Biochemist: The target is a bacterial toxin: MKTYSWDTKKNETLKKLRGISFEEIVYYLSAGHLMDVIDNNKYPDQSIFVIEMNKYIYLVPFKETENQITLITIFKSRKATKKYLKSRK

The starting minibinder is: MSKREQKQELKESLIRLMRMFIRLFIKLIKLIAEGKKGNARKIARVRRKMGVLAFLMLNVKQQLKQQ

Here is the predicted structure of the unmutated complex.
Amino acid sequence: MKTYSWDTKKNETLKKLRGISFEEIVYYLSAGHLMDVIDNNKYPDQSIFVIEMNKYIYLVPFKETENQITLITIFKSRKATKKYLKSRK
Amino acid sequence: MSKREQKQELKESLIRLMRMFIRLFIKLIKLIAEGKKGNARKIARVRRKMGVLAFLMLNVKQQLKQQ
């Protein structure tokens, strides 16, 4: 059984500056908004969740162990939105 | 969003997660069948992603049951 974890200071910064939180990411993951899981070319031990939220794609780098998924940060991506959503519209 | 629409989205998401899992499973089989020592890191990476997808599929299934 896995649980989610994250840096509390990073989460506070994301809430303050971008109006988005890791709690929201967990909610959207459990609600089935995951579009893909891709490799992170910069950090080979990390992967990236591709999540659809409000007609936009957010990229969420993460690390995983047997017991934990650690969420690292949250990026909104125009390239990924174009790739995953606009081809259908 | 109504409960009925939410349930339908969860079912569609489960299918999407299953497709991603199957794609990775096929990749895993191909890497193992090649038998190359240099594939160990690729195999580990694929297995980790499959584990994350399996966890997410269980969460979606639990959400569907409690609807």

All structures and binding effects here are computed, not measured. Would replacing binder Gln6 with Arg and Leu17 with Phe be worthwhile?

Structural biologist: No, predicted binding declines. Arg6 reaches target Ala31, and Phe17 rests on target Gly32 and Leu34, but these added contacts don't explain the decline.

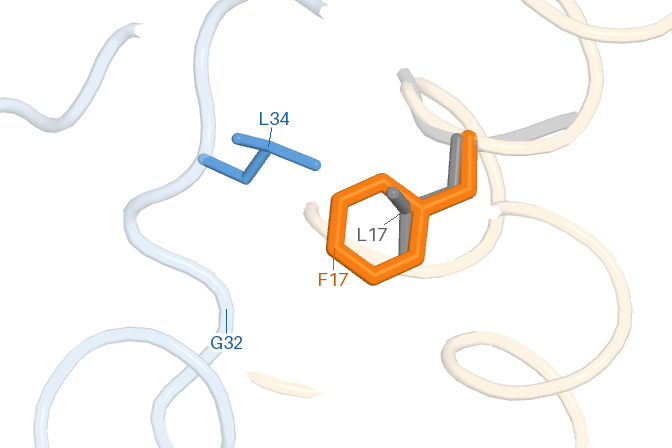
Leu17 to Phe beside target Gly32 and Leu34, with the old side chain gray, the new orange and target residues blue. Here and below, any dashes link polar atoms that lie close in one sampled model; the discussion ignores those that don't recur across predictions.

Biochemist: What happens to affinity with Leu17 to Phe, Arg48 to Lys and Leu56 to Met?

Structural biologist: Predicted affinity falls. Met56 adds target Phe49, but Lys48 only grazes target Glu64, where arginine packed. Binder Met20 loses target Leu34, perhaps crowded by Phe17.

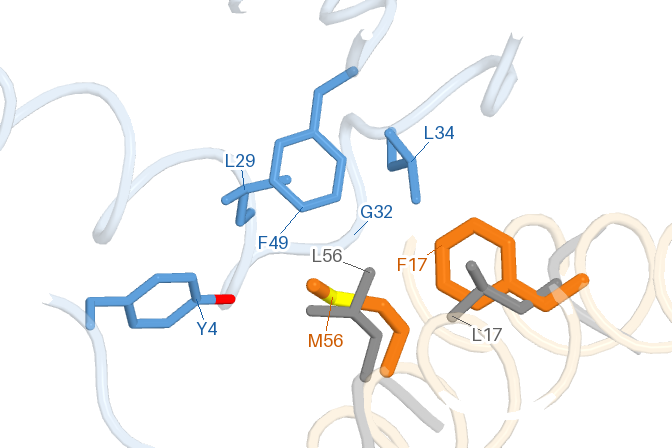
Leu56 to Met and Leu17 to Phe near target Leu29, Leu34 and Phe49.

Biochemist: Is binding better or worse after Gln6 to Ile, Met20 to His and Arg48 to Lys?

Structural biologist: Far worse, in the prediction, with no reliable placement of the binder. Met20 lay along target Leu34, Met35 and Asp36, a stretch that polar histidine may suit poorly.

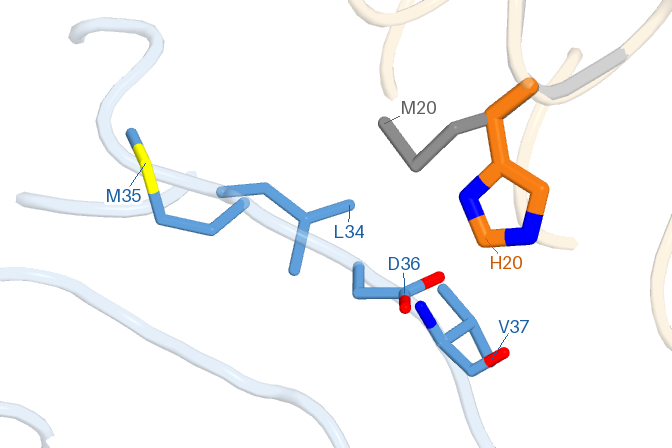
Met20 to His, overlaid on the parent's pose, near target Leu34, Met35 and Asp36.

Biochemist: Do Met20 to Asp and Phe55 to Ala improve binding?

Structural biologist: No, modelled binding is far worse, and the docking uncertain. Aspartate brings charge to a largely nonpolar patch, while alanine removes the ring that met target Lys2, Tyr4 and Ile69. Either could contribute.

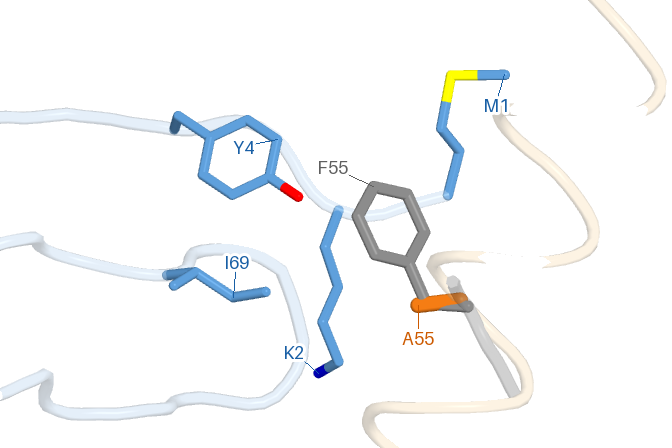
Phe55 to Ala near target Lys2, Tyr4 and Ile69.

Biochemist: Would Arg48 to Gln with Phe55 to Ala be worth keeping?

Structural biologist: No, expected binding declines. Gln48 scarcely reaches target Glu64, and Ala55 keeps none of the ring's contacts, so lost packing is a plausible cause.

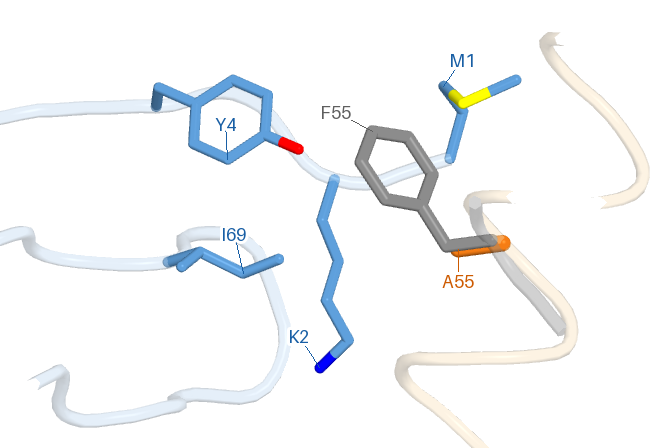
Phe55 to Ala beside target Met1, Lys2, Tyr4 and Ile69.

Biochemist: How does affinity respond to Glu9 to Met, Leu17 to Phe and Leu56 to Lys?

Structural biologist: Predicted affinity drops sharply, and no dependable complex emerges. Leu56 sat against target Leu29, where burying a charged lysine could be costly, though its effect isn't isolated.

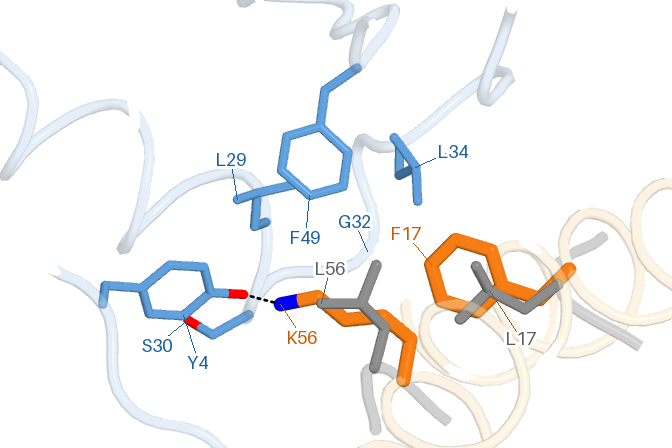
Leu56 to Lys and Leu17 to Phe near target Leu29, Leu34 and Phe49.

Biochemist: Better or worse after Arg16 to Trp, Val52 to His and Phe55 to Leu?

Structural biologist: Much worse, as modelled, with the binding geometry unresolved. Arg16 hydrogen-bonded to the backbone of target Gly32 and Leu34, which tryptophan probably cannot reproduce. Histidine may also fit badly where Val52 met target Phe49 and Phe62.

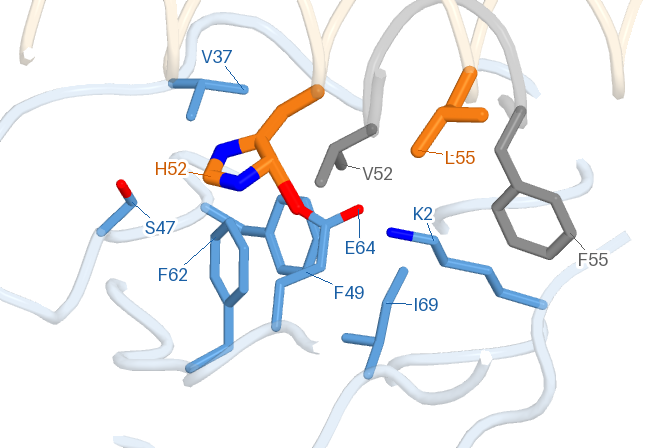
Val52 to His and Phe55 to Leu near target Phe49, Phe62 and Ile69.

Biochemist: Do Ser13 to Ala and Gln62 to Ala help?

Structural biologist: Yes, predicted binding goes up, and this variant becomes the parent sequence. Ala13 still touches target Gly32 without serine's hydrogen bond, while binder position 62 stays off the interface. Binder Arg45 gains a salt bridge to target Asp39, and binder Leu53 meets target Val37. Alanine may stabilize both helices.

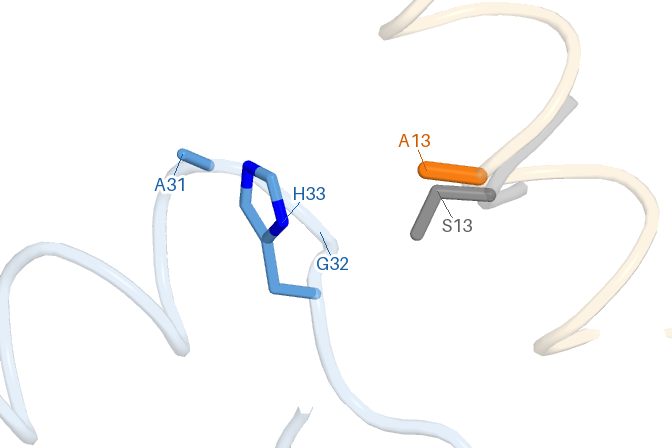
Ser13 to Ala beside target Ala31, Gly32 and His33.

Biochemist: Would Arg45 to Lys and Phe55 to Ala be worth adopting?

Structural biologist: No, computed binding weakens. Lys45 gives up the salt bridge to target Asp39, and Ala55 loses the patch around target Tyr4. Both losses may matter.

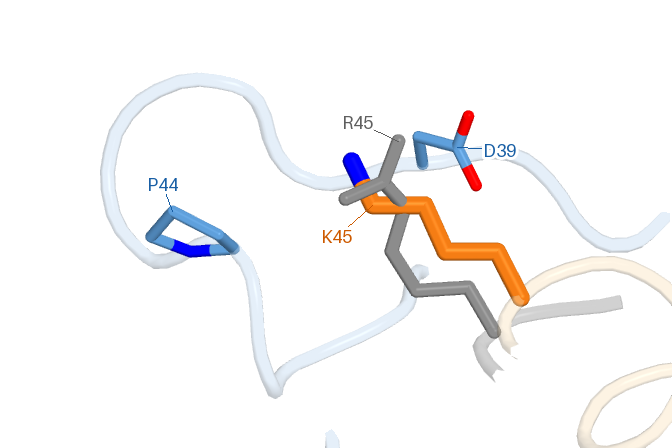
Arg45 to Lys near target Asp39 and Pro44.

Biochemist: What happens to affinity with Met20 to Leu and Val52 to Ala?

Structural biologist: It is predicted to hold about steady, so the parent sequence stays. Leu20 covers the same target residues as methionine. Ala52 loses target Phe49 but keeps Phe62, and its backbone hydrogen-bonds to target Glu64, perhaps compensating.

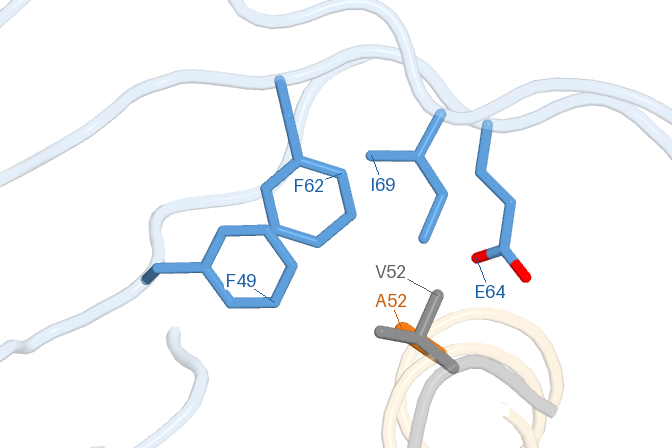
Val52 to Ala near target Phe49, Phe62 and Glu64.

Biochemist: Is binding better or worse after Gln6 to Arg, Met20 to Leu and Leu24 to Phe?

Structural biologist: Better, by prediction, and all three enter the parent sequence. Leu20 preserves methionine's contacts. From previously unengaged positions, Arg6 brushes target Ala31 and Phe24 skims target Asp36 and Val37. Such light contacts don't single out a cause.

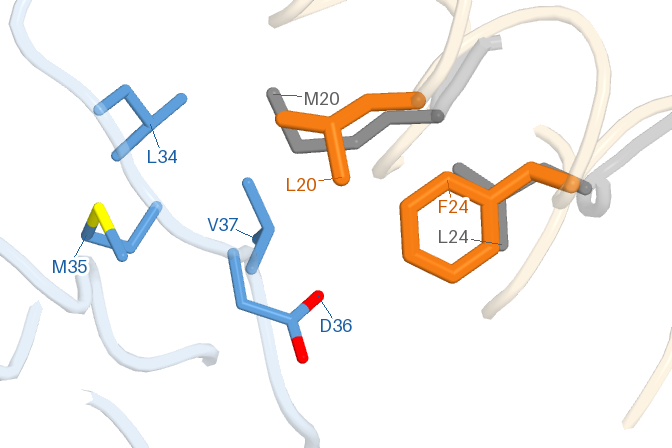
Met20 to Leu and Leu24 to Phe along target Leu34 through Val37.

Biochemist: Do Val52 to Ile and Gln63 to Thr strengthen binding?

Structural biologist: No, it is expected to weaken. Ile52 keeps valine's neighbors, but Thr63 loses glutamine's hydrogen bond to the backbone of target Ser30, possibly because it is shorter.

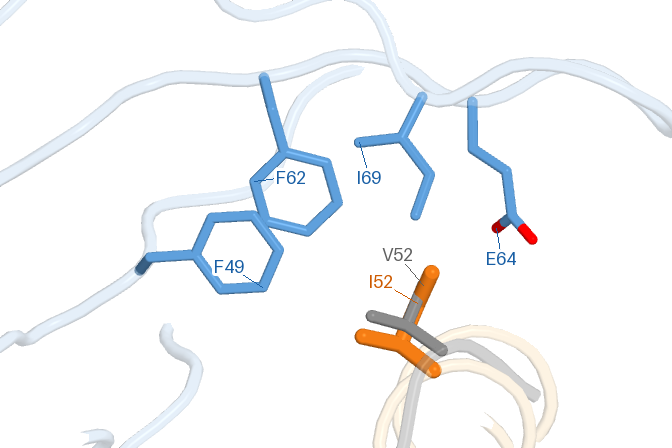
Val52 to Ile beside target Phe49, Phe62 and Glu64.

Biochemist: Would Ala13 to Met, Arg23 to Trp and Lys49 to Tyr be worth keeping?

Structural biologist: No, predicted binding declines steeply, leaving no trustworthy arrangement. Arg23 and Lys49 formed salt bridges with target Asp36 and Asp39, respectively, which neutral aromatics cannot do. Methionine may also crowd target Gly32.

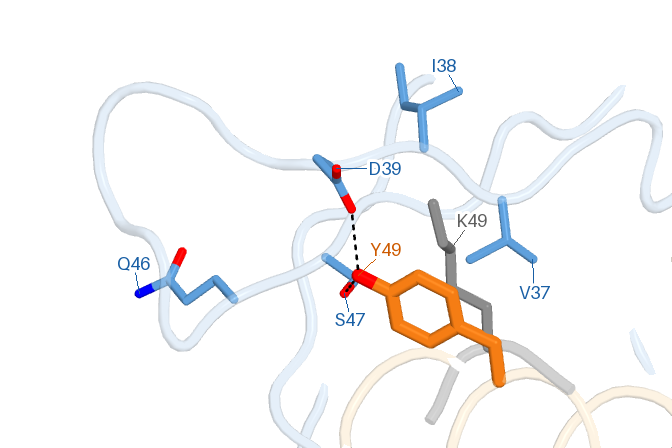
Lys49 to Tyr near target Val37, Ile38 and Asp39.

Biochemist: What do Arg6 to Leu and Phe55 to Ser do to affinity?

Structural biologist: Modelled affinity barely changes, and neither is kept. Leu6 has no steady partner, and Ser55 only grazes target Met1 and Lys2. Binder Asn59 picks up target Met1, but other contacts vanish, so the contacts don't explain why losing the ring is tolerated.

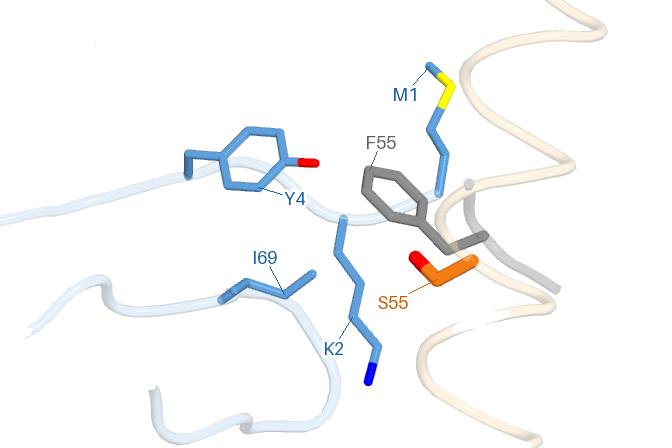
Phe55 to Ser near target Met1, Lys2 and Tyr4.

Biochemist: Better or worse after Leu58 to Ala and Asn59 to Tyr?

Structural biologist: Better, the prediction says, and both join the parent sequence. Position 58 stays out of contact, whereas Tyr59 settles against target Tyr4 and Val26, which asparagine didn't engage. That aromatic packing plausibly helps, though it isn't tested alone. Binder Glu9 also gains a hydrogen bond to target Tyr27, while binder Arg23 loses its salt bridge.

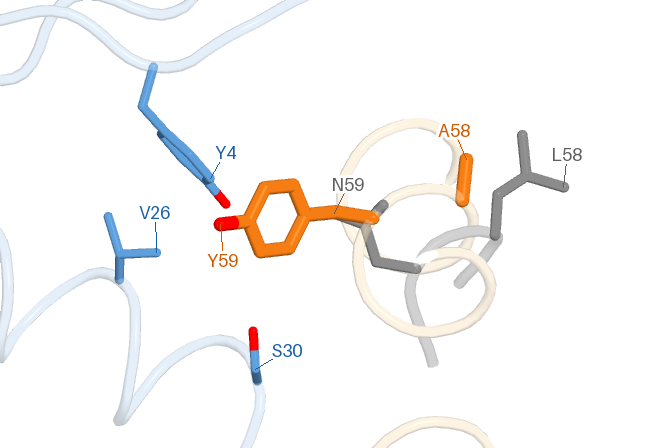
Asn59 to Tyr and Leu58 to Ala with target Tyr4, Val26 and Ser30.

Biochemist: Do Arg48 to Gln and Phe55 to Ala improve this parent sequence?

Structural biologist: No, predicted binding is far worse. Gln48 trades a hydrogen bond to the backbone of target Pro44 for contact with Glu64. Ala55 touches only target Met1, abandoning Lys2, Thr3, Tyr4 and Ile69. The binder also shifts, which may explain why this pair costs more than before.

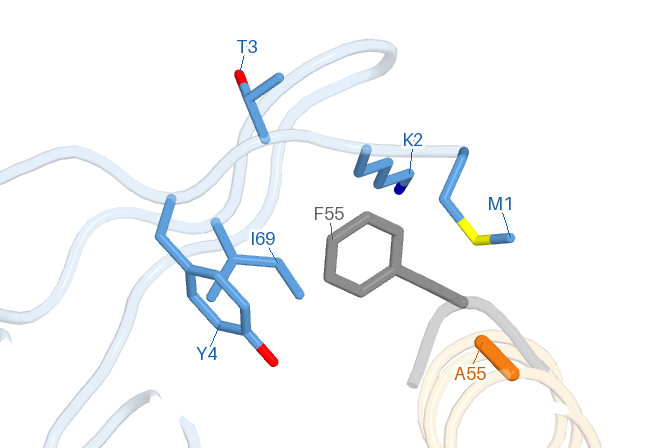
Phe55 to Ala near target Met1 through Tyr4 and Ile69.

Biochemist: Would Phe24 to Leu and Val52 to Ile be worthwhile?

Structural biologist: No, computed binding declines greatly. Leu24 lets go of target Val37. Ile52 adds target Glu64 and Ile69, yet binder Tyr59 loses target Tyr4, suggesting that the extra bulk disturbs nearby packing.

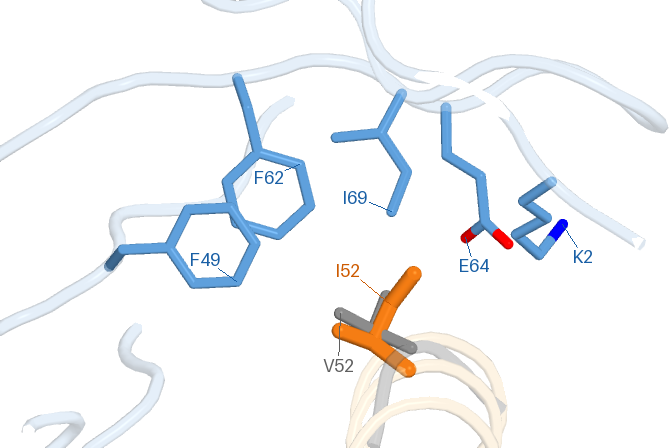
Val52 to Ile among target Phe49, Phe62, Glu64 and Ile69.

Biochemist: What happens to affinity with Lys49 to His and Leu56 to Glu?

Structural biologist: Predicted affinity falls sharply. His49 hydrogen-bonds to target Ser47 but forfeits the salt bridge to Asp39. Glu56 hydrogen-bonds to target Tyr4 but loses leucine's contact with target Phe49. The new bonds probably cannot offset the missing salt bridge and a charge in nonpolar surroundings.

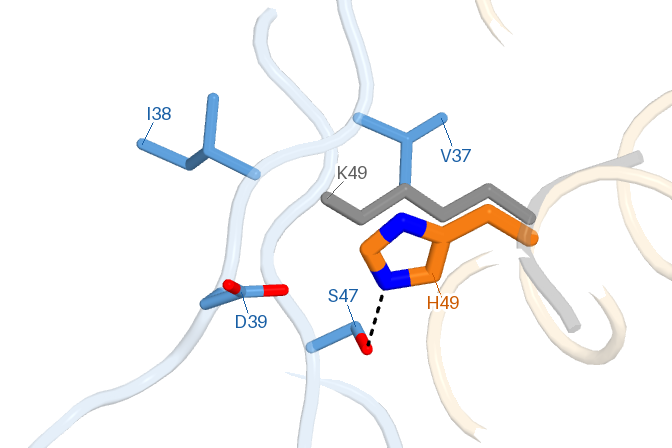
Lys49 to His near target Val37, Asp39 and Ser47.

Biochemist: Is binding better or worse after Leu10 to Gln, Arg48 to Lys and Lys49 to Trp?

Structural biologist: Worse, as modelled. Gln10 loses a faint contact with target Ser30, and Lys48 drops the hydrogen bond to target Pro44. Trp49 bonds to target Ser47 but cannot pair charges with Asp39, again suggesting that the salt bridge matters.

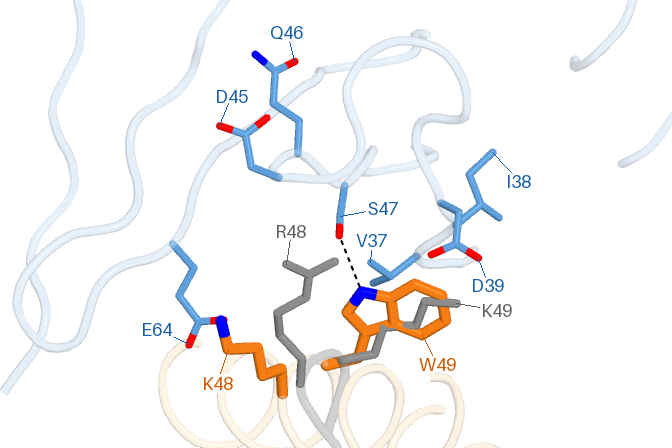
Lys49 to Trp and Arg48 to Lys near target Asp39, Ser47 and Glu64.

Biochemist: Which design is best overall?

Structural biologist: The one combining Gln6 to Arg, Ser13 to Ala, Met20 to Leu, Leu24 to Phe, Leu58 to Ala, Asn59 to Tyr and Gln62 to Ala. Its interface is confidently modelled, and it is predicted to bind far better than the start: MSKRERKQELKEALIRLMRLFIRFFIKLIKLIAEGKKGNARKIARVRRKMGVLAFLMAYVKAQLKQQ

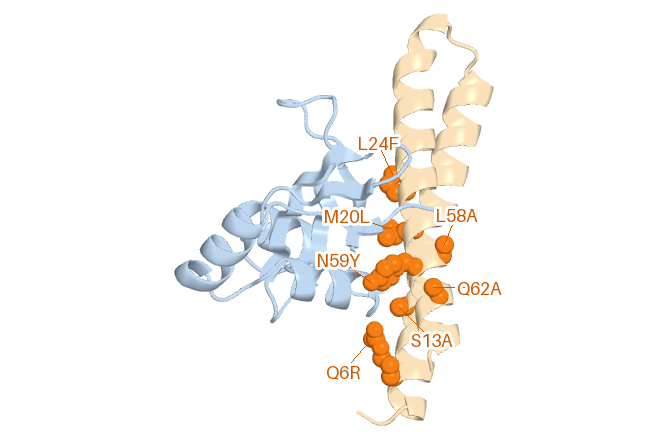
The final complex, with the target pale blue, the binder pale orange and changed side chains as orange spheres.

Biochemist: So what does this target want from a binder?

Structural biologist: The predictions favor a nonpolar face on the binder's second helix. Val52 and Leu56 cover target Phe49, Phe62 and Tyr4, with aromatic Phe55 and Tyr59 also gathered around that tyrosine. Beside them, binder Lys49 supplies a positive charge for target Asp39, and binder Arg48 reaches the target backbone at Pro44. On the first helix, they favor small Ala13 against target Ala31, Glu9 bonding to target Tyr27, and hydrophobic Leu20 and Phe24 along target Leu34 through Val37.

Because replacements came in groups, the cautions are inferences. In the binder, avoid polar residues at 20, charge at 56, phenylalanine at 17, anything larger than valine at 52, and giving up Arg48 or Lys49. Keeping Phe55 looks safer, since every variant with alanine there is predicted to bind worse, although one with serine holds level.